# Designing a nanobody against a lipocalin-like domain-containing protein

The target is a lipocalin-like domain-containing protein from Bacteroidota: MNIKTLLLIGLLVTAFACHTDDDMLSDLEGTYVGIFEREGITSQVELDFDNGTYIGESDTDRFPAICHGTYNIANNSLHFENLCYWTADFDWTLILYNNWTFTLEDNVLILTNSIGDTYTLTKQ

The starting nanobody, numbered sequentially rather than by an antibody scheme: QLQLVESGGGLVQAGGSMRLSCAASGSISNYQVGWHRQAPGKQRELVAAIYEGMILYDDSVKGRFTISRDNTKNTVYLQMNSLKVEDTAVYYCARRDPGYSSYNYWGQGTQVTVSS

Co-folded model of the target and the binder:
């Protein structure tokens, strides 16, 4: 990739790619309320991000399964570790865990995982 | 259609070790996979489960058994150390797909017999 291409890419994605990982982490901090969705089925959720740790809950037990853990940014995705104990009697793909692509615009956080689940959350 | 084939079972003396393999005909990454066992006259019970980097063990095997996977070989392993007679069972590998309330793919099982 040449210098002109890097500058054009920077200009074209000014809303997203101009931020550093540290800037995005700081922008993320706060309390978010919204909806988790899997294949048209929704649940109300609350999710709080504070200095690399998160805590959250859902109106429908384990749909999704949030509880608490840590987060960081890796390769323009949020990486979650979930630190709660989970029994194996439910679908573990519902746990907030591992890598999620994200956007944060106008206080709306959207998380999407590889199987198409989404969180759509508004910063309070 | 996904196929799961267990191997590595057999006869072993108490205190010994054994490694089970579960070869899948398709991907196991991004899926919940579990080892289950059924002893004679008992209900099938979960032994260990793995999803990405998350792992659960039944209390009866914690510290003795290790579940792991190799995504490039589509294989899940169960390393069993310090085996006891009560570990004698048919061991089954199973996969749970997203949206299912229970494991929806099962292998045919492999016998593990621990002798004193």
């Amino acid at each position: 990739m040449n210098i002109k291409t890097l500058l054009l890419i920077g200009l074209l994605v000014t809303a997203f790619a101009c931020h550093t990982d540290d800037d995005m982490l700081s922008d993320l901090e706060g309390t978010y309320v919204g909806i988790f969705e899997r294949e048209g089925i929704t649940s109300q959720v609350e999710l709080d991000f504070d200095n690399g740790t998160y805590i959250g809950e859902s109106d429908t037990d384990r749909f999704p399964a949030i509880c608490h853990g840590t987060y960081n940014i890796a390769n323009n995705s949020l990486h979650f570790e979930n630190l709660c104990y989970w029994t194996a009697d439910f679908d573990w793909t519902l746990i907030l865990y591992n890598n999620w692509t994200f956007t944060l615009e106008d206080n709306v956080l959207i998380l999407t995982n590889s199987i198409g689940d989404t969180y759509t959350l508004t910063k309070q | 259609q996904l196929q799961l084939v267990e191997s590595g079972g057999g006869l072993v003396q108490a205190g010994g070790s054994m490694r089970l393999s579960c070869a899948a005909s398709g991907s196991i990454s991004n899926y919940q996979v579990g080892w289950h066992r059924q002893a004679p006259g008992k209900q099938r019970e979960l032994v260990a489960a793995i999803y990405e980097g998350m792992i659960l063990y039944d209390d009866s095997v914690k510290g003795r058994f290790t579940i792991s996977r190799d995504n490039t070989k589509n294989t899940v392993y169960l390393q069993m150390n310090s085996l006891k007679v009560e570990d004698t069972a048919v061991y089954y590998c199973a996969r749970r797909d997203p949206g299912y309330s229970s494991y929806n793919y099962w292998g045919q099982g492999t016998q593990v017999t621990v002798s004193s």

All structures and outcomes here are computed predictions, plausible but untested by experiment.

## Candidate 1

Problem: Does Y51E/R96Y make the binder less effective?

Solution: Yes, it is predicted to be less effective. In the parent, here the starting nanobody, Tyr51 rests against target Trp92 and Thr93, while Arg96 hydrogen-bonds to the target's Ala88 backbone. The candidate cannot be placed reliably, so neither substitution can be singled out.

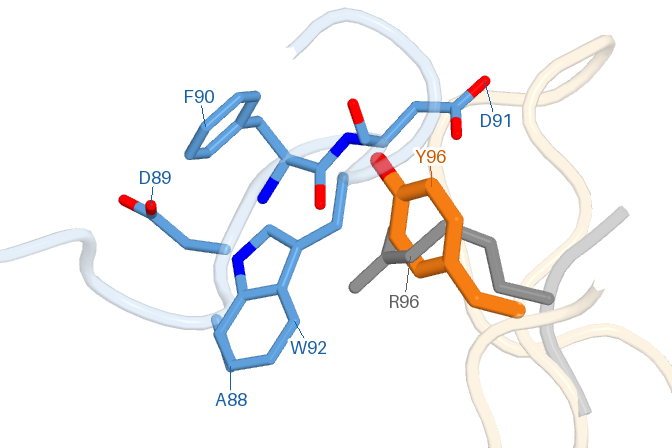
R96Y overlaid on the parent's pose, with the old side chain gray, the new one orange and target residues, including Ala88, Phe90 and Asp91, blue. Only one of the repeated predictions is pictured each time, with dashes for its possible hydrogen bonds; some don't hold up in repeat predictions, and the text doesn't count them.

## Candidate 2

Problem: Would Q32F/Y51N/G53Y loosen the binder's grip?

Solution: Yes, its modelled grip loosens, and no dependable pose emerges. Phenylalanine cannot reproduce the hydrogen bond from binder Gln32 to the target's Trp92 backbone, and asparagine probably covers that tryptophan less well than Tyr51 does.

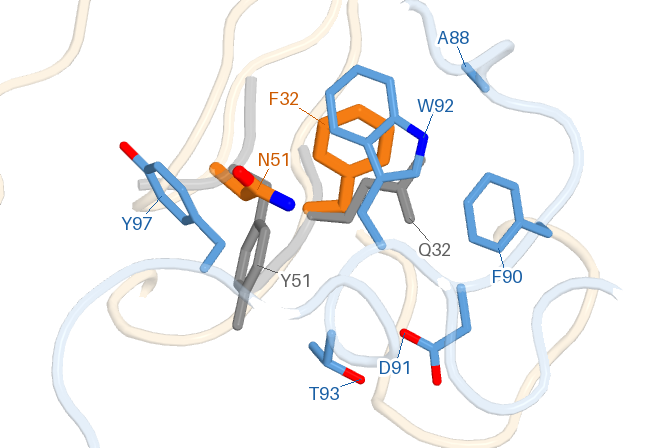
Q32F/Y51N on the parent's pose, near target Trp92, Thr93 and Tyr97.

## Candidate 3

Problem: Does L56E/R96M improve binding?

Solution: Yes, a large improvement is predicted, and this becomes the parent. Binder Glu56 keeps leucine's contacts with target Tyr85 and Trp92. Binder Met96 still lies against target Phe90 and Asp91 but gives up arginine's bond to the Ala88 backbone. Binder Gln32 now bonds to the backbones of target Ala88 and Phe90, and framework Leu46 meets Ala88. Together, the substitutions may let this target loop settle more snugly.

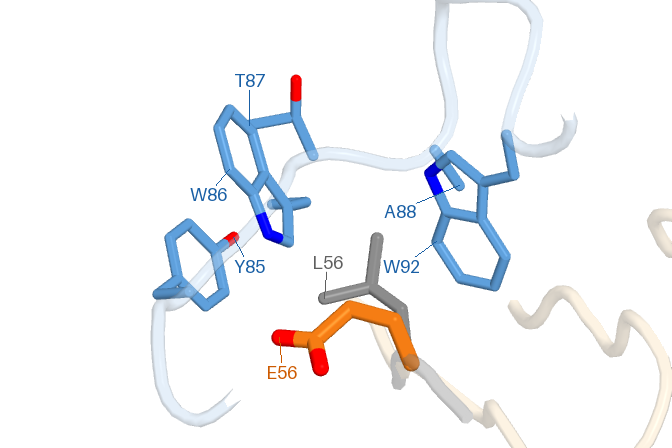
L56E beside target Tyr85, Ala88 and Trp92.

## Candidate 4

Problem: How would G99Y/Y103D fare against the parent?

Solution: Far worse, by prediction, with no trustworthy placement. In the parent's CDR3, the Gly99 backbone bonds to target Asp91, and Tyr103 to the target's Ala88 backbone. Added bulk may disturb the first bond, while a short, negative aspartate may suit this acidic loop poorly.

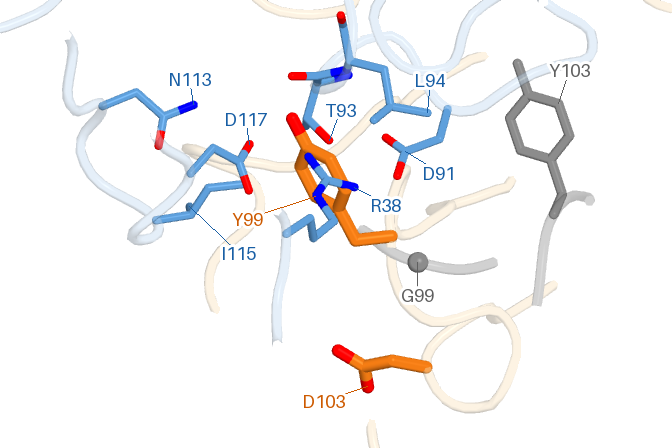
G99Y/Y103D on the parent's pose, with target Arg38, Asp91 and Ile115.

## Candidate 5

Problem: Is G53E/D97F/S101R a better binder than the parent?

Solution: No, it is predicted to be much poorer. Binder Glu53 loses glycine's backbone bond to target Tyr97, and binder Phe97, like the aspartate before it, only grazes target Asp91. Binder Arg101 gains a salt bridge to target Asp61 and contact with Phe90, but sits near the target's positive Arg62, which may offset the attraction.

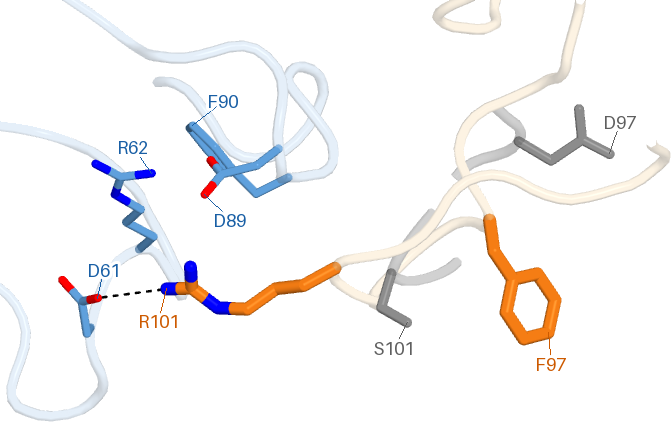
S101R/D97F with target Asp61, Arg62 and Phe90.

## Candidate 6

Problem: Is E52Y/E56D better, worse or equivalent?

Solution: Better in the model, so both substitutions carry forward. Binder Tyr52 trades glutamate's hydrogen bond to target Asn98 for packing against Tyr97. Binder Asp56 bonds to target Tyr85 and the Ala88 backbone. Nearby, binder Tyr51 and Met54 reach target Tyr97 and Trp86, respectively. Aromatic packing and a well-paired carboxylate could both contribute.

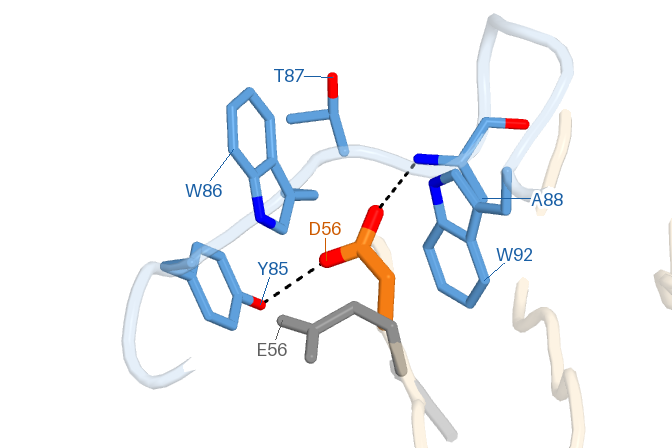
E56D beside target Tyr85, Ala88 and Trp92.

## Candidate 7

Problem: Does D56E/M96K/Y103K render the binder less effective?

Solution: No, it is predicted to be more effective, and becomes the parent. Binder Glu56 keeps aspartate's bonds and adds packing against target Ala88. Binder Lys96 leaves target Phe90 but stays against Asp91, where its positive charge may help. Binder Asn30 and Tyr31 newly engage target Ser114 and Ile115, respectively. These gains apparently outweigh the hydrogen bonds lost at binder positions 99 and 103.

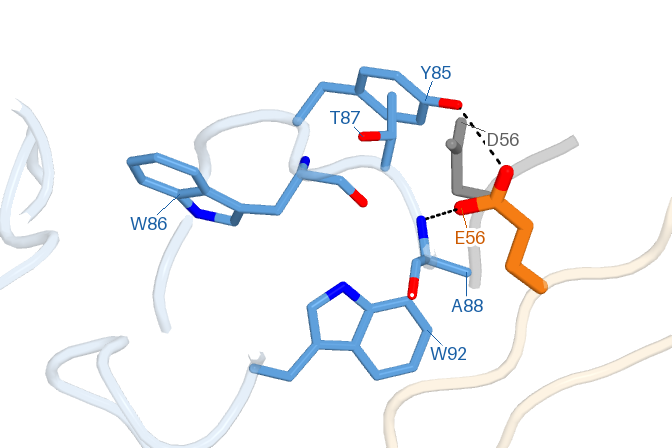
D56E beside target Tyr85, Ala88 and Trp92.

## Candidate 8

Problem: If Y31F/M54Q were made, would it lose grip?

Solution: Yes, its grip is expected to loosen greatly. Binder Phe31 no longer holds target Ile115. Binder Gln54 touches target Trp86 and Trp92 but loses methionine's contacts with Ile95 and Tyr97. A polar amide probably suits this hydrophobic patch poorly.

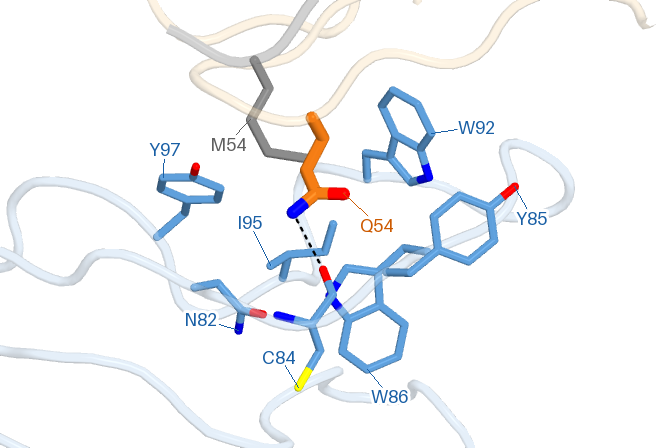
M54Q among target Trp86, Trp92, Ile95 and Tyr97.

## Candidate 9

Problem: Does Q32F/M54Y represent an improvement?

Solution: No, a large regression is predicted, without a convincing pose. Binder Phe32 lacks the amide that bonds to the backbones of target Ala88 and Trp92. A rigid tyrosine may also fit badly where flexible Met54 nestles among target Trp92, Ile95 and Tyr97.

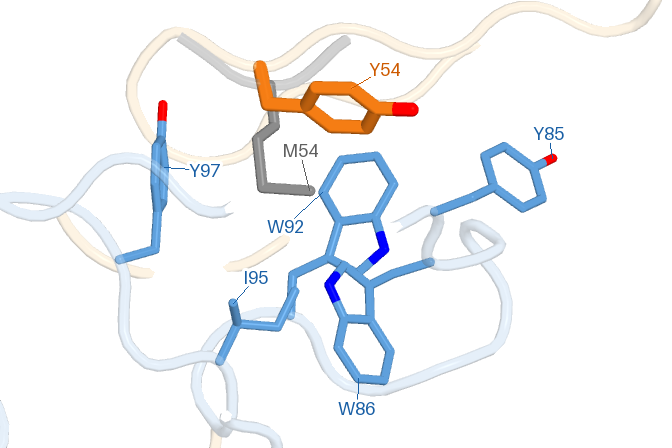
M54Y on the parent's pose, near target Trp92, Ile95 and Tyr97.

## Candidate 10

Problem: Were the binder to carry I50F/M54V/E56T, how would it fare?

Solution: Far worse than the parent, the model suggests, and its placement is uncertain. Binder Ile50 hardly reaches target Trp92, whereas Met54 and Glu56 both lean on it. Their shorter, branched replacements may fall short of the target.

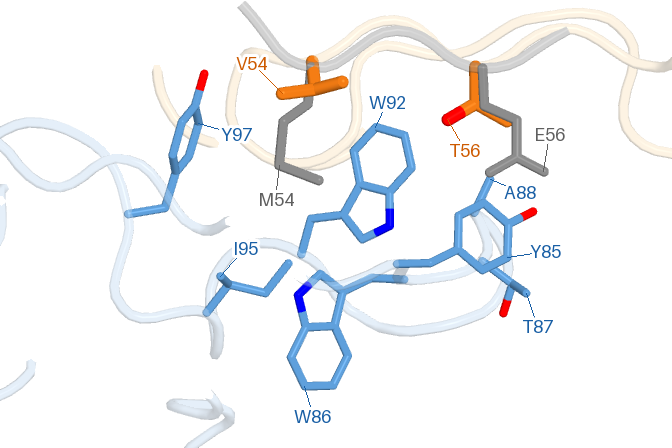
M54V/E56T on the parent's pose, near target Tyr85, Trp92 and Tyr97.

## Candidate 11

Problem: Does P98L/G99K bind better than the parent?

Solution: No, its computed binding is much poorer. Binder Leu98 keeps proline's contact with target Ile115 and adds Thr93, while Lys99 merely brushes target Glu39. Binder Met54 loses its backbone bond to target Tyr97. Replacing proline and glycine may reshape CDR3, but the contacts alone hardly explain so large a drop.

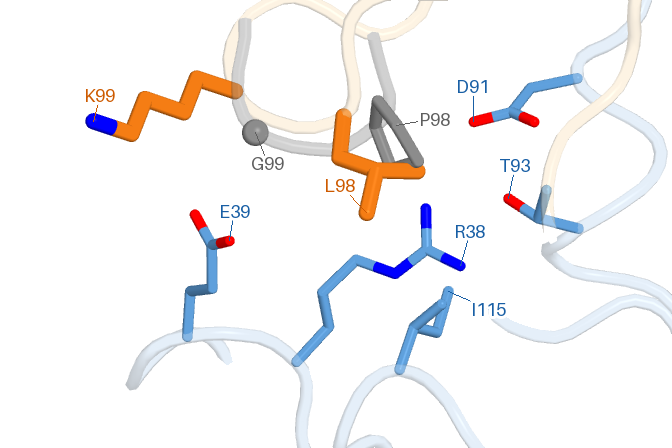
P98L/G99K near target Glu39, Thr93 and Ile115.

## Candidate 12

Problem: How does N30G/G53D/E56D rate: better, worse or equivalent?

Solution: Worse, as modelled. Binder Gly30 loses asparagine's hydrogen bond to target Ser114, Asp53 loses the backbone bond to target Tyr97, and Asp56 loses the bonds to target Tyr85 and Ala88. Asp56 makes those bonds in candidate 6, so its behaviour seems to depend on the surrounding residues.

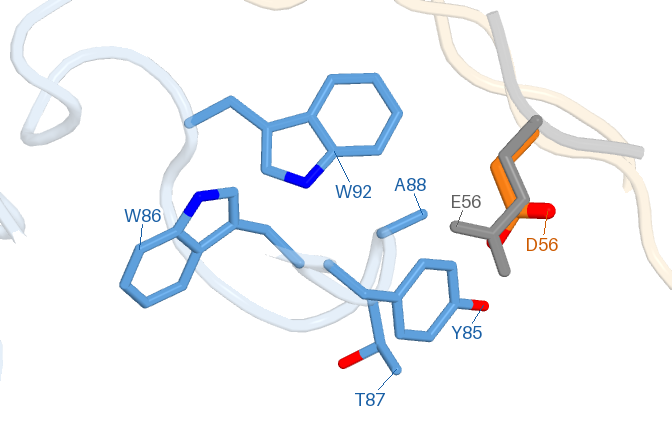
E56D with target Tyr85, Ala88 and Trp92.

## Candidate 13

Problem: Does I50L/Y52A/K96R make binding less effective?

Solution: Yes, far less by prediction, and no clear pose results. Alanine removes the binder's Tyr52 side chain, which in the parent covers target Tyr97 and Asn98 and bonds to Ser114. That loss is a plausible cause, though the conservative substitutions at 50 and 96 may also matter.

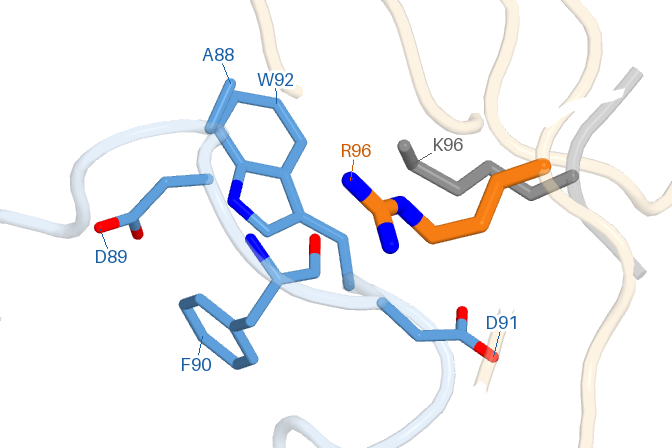
K96R on the parent's pose, near target Phe90 and Asp91.

## Candidate 14

Problem: Would a Y52L/E56D/K96F binder lose grip?

Solution: Yes, its predicted grip weakens sharply. Binder Leu52 still touches target Tyr97 and Asn98 but cannot bond to Ser114. Binder Asp56 keeps glutamate's bonds, while Phe96 meets target Asp91 without a complementary charge. Binder Asn30 and Tyr31 also release target Ser114 and Ile115, which may add to the cost.

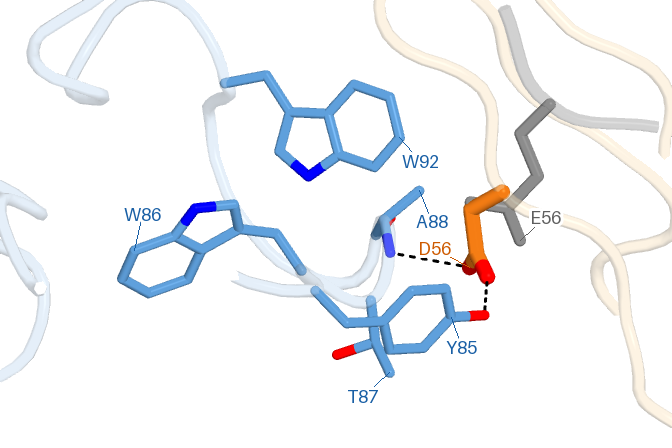
E56D with target Tyr85, Thr87, Ala88 and Trp92.

## Candidate 15

Problem: Is Y51V/Y52Q/E56Y an improvement?

Solution: No, the model indicates a large regression and leaves the pose unresolved. The binder loses the rings that lie against target Tyr97, and a bulky tyrosine may crowd the spot where its Glu56 bonds to target Tyr85 and Ala88.

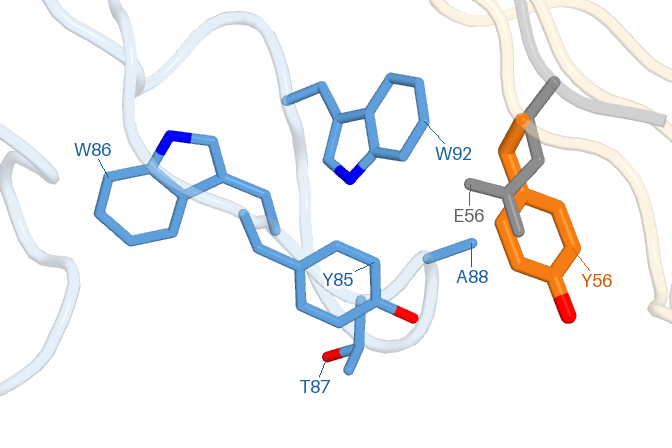
E56Y on the parent's pose, near target Tyr85, Ala88 and Trp92.

## Candidate 16

Problem: How would A49W/G53L/K96L compare with the parent?

Solution: It is expected to fare far worse. Binder Trp49 reaches target Ala88 as well as Trp92, perhaps displacing binder Gln32 and Leu46, which both lose hold of Ala88. Binder Leu53 keeps its backbone bond to target Tyr97, but Met54 does not. Binder Leu96 touches target Asp91 without lysine's charge.

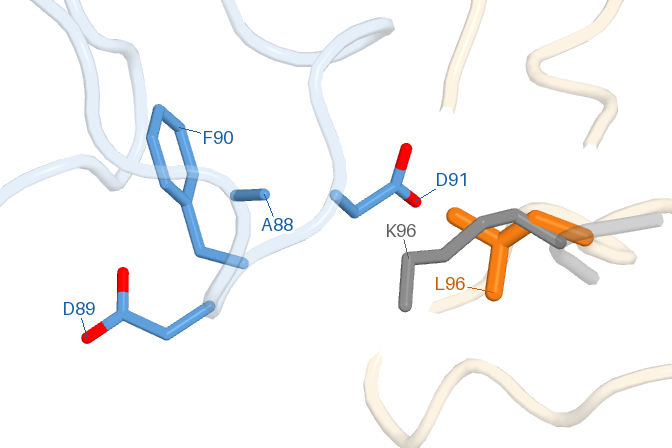
K96L beside target Asp89, Phe90 and Asp91.

## What this target wants

The best design overall is candidate 7, which carries E52Y/L56E/R96K/Y103K and is predicted to bind far better than the starting nanobody: QLQLVESGGGLVQAGGSMRLSCAASGSISNYQVGWHRQAPGKQRELVAAIYYGMIEYDDSVKGRFTISRDNTKNTVYLQMNSLKVEDTAVYYCARKDPGYSSKNYWGQGTQVTVSS

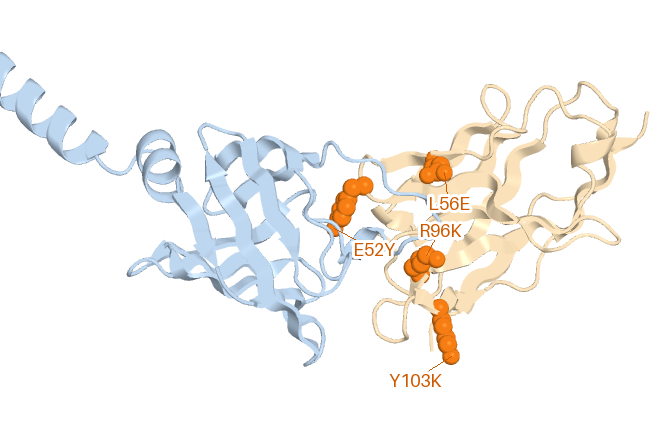
The final complex, with the target pale blue, the binder pale orange and side chains that differ from the start as orange spheres.

The predictions favor a CDR2 that covers target Trp92 and Tyr97, with a small Ala49, aromatic Tyr51 and Tyr52, an unchanged Gly53 and a flexible, hydrophobic Met54. Around this core they favor polar partners: binder Gln32 for the target loop's backbone, an acid at 56 (glutamate in the best design) for target Tyr85 and Ala88, and Lys96 beside target Asp91, where methionine also serves. Binder Asn30, Tyr31 and Pro98 hold the edge at target Ser114 and Ile115.

The predictions disfavor candidates that replace binder Gln32, Tyr51, Gly53, Met54 or Gly99, remove the ring at 52, or put aromatic bulk at 49, 56 or 96. Because every candidate combines substitutions, each preference at a single position remains an inference.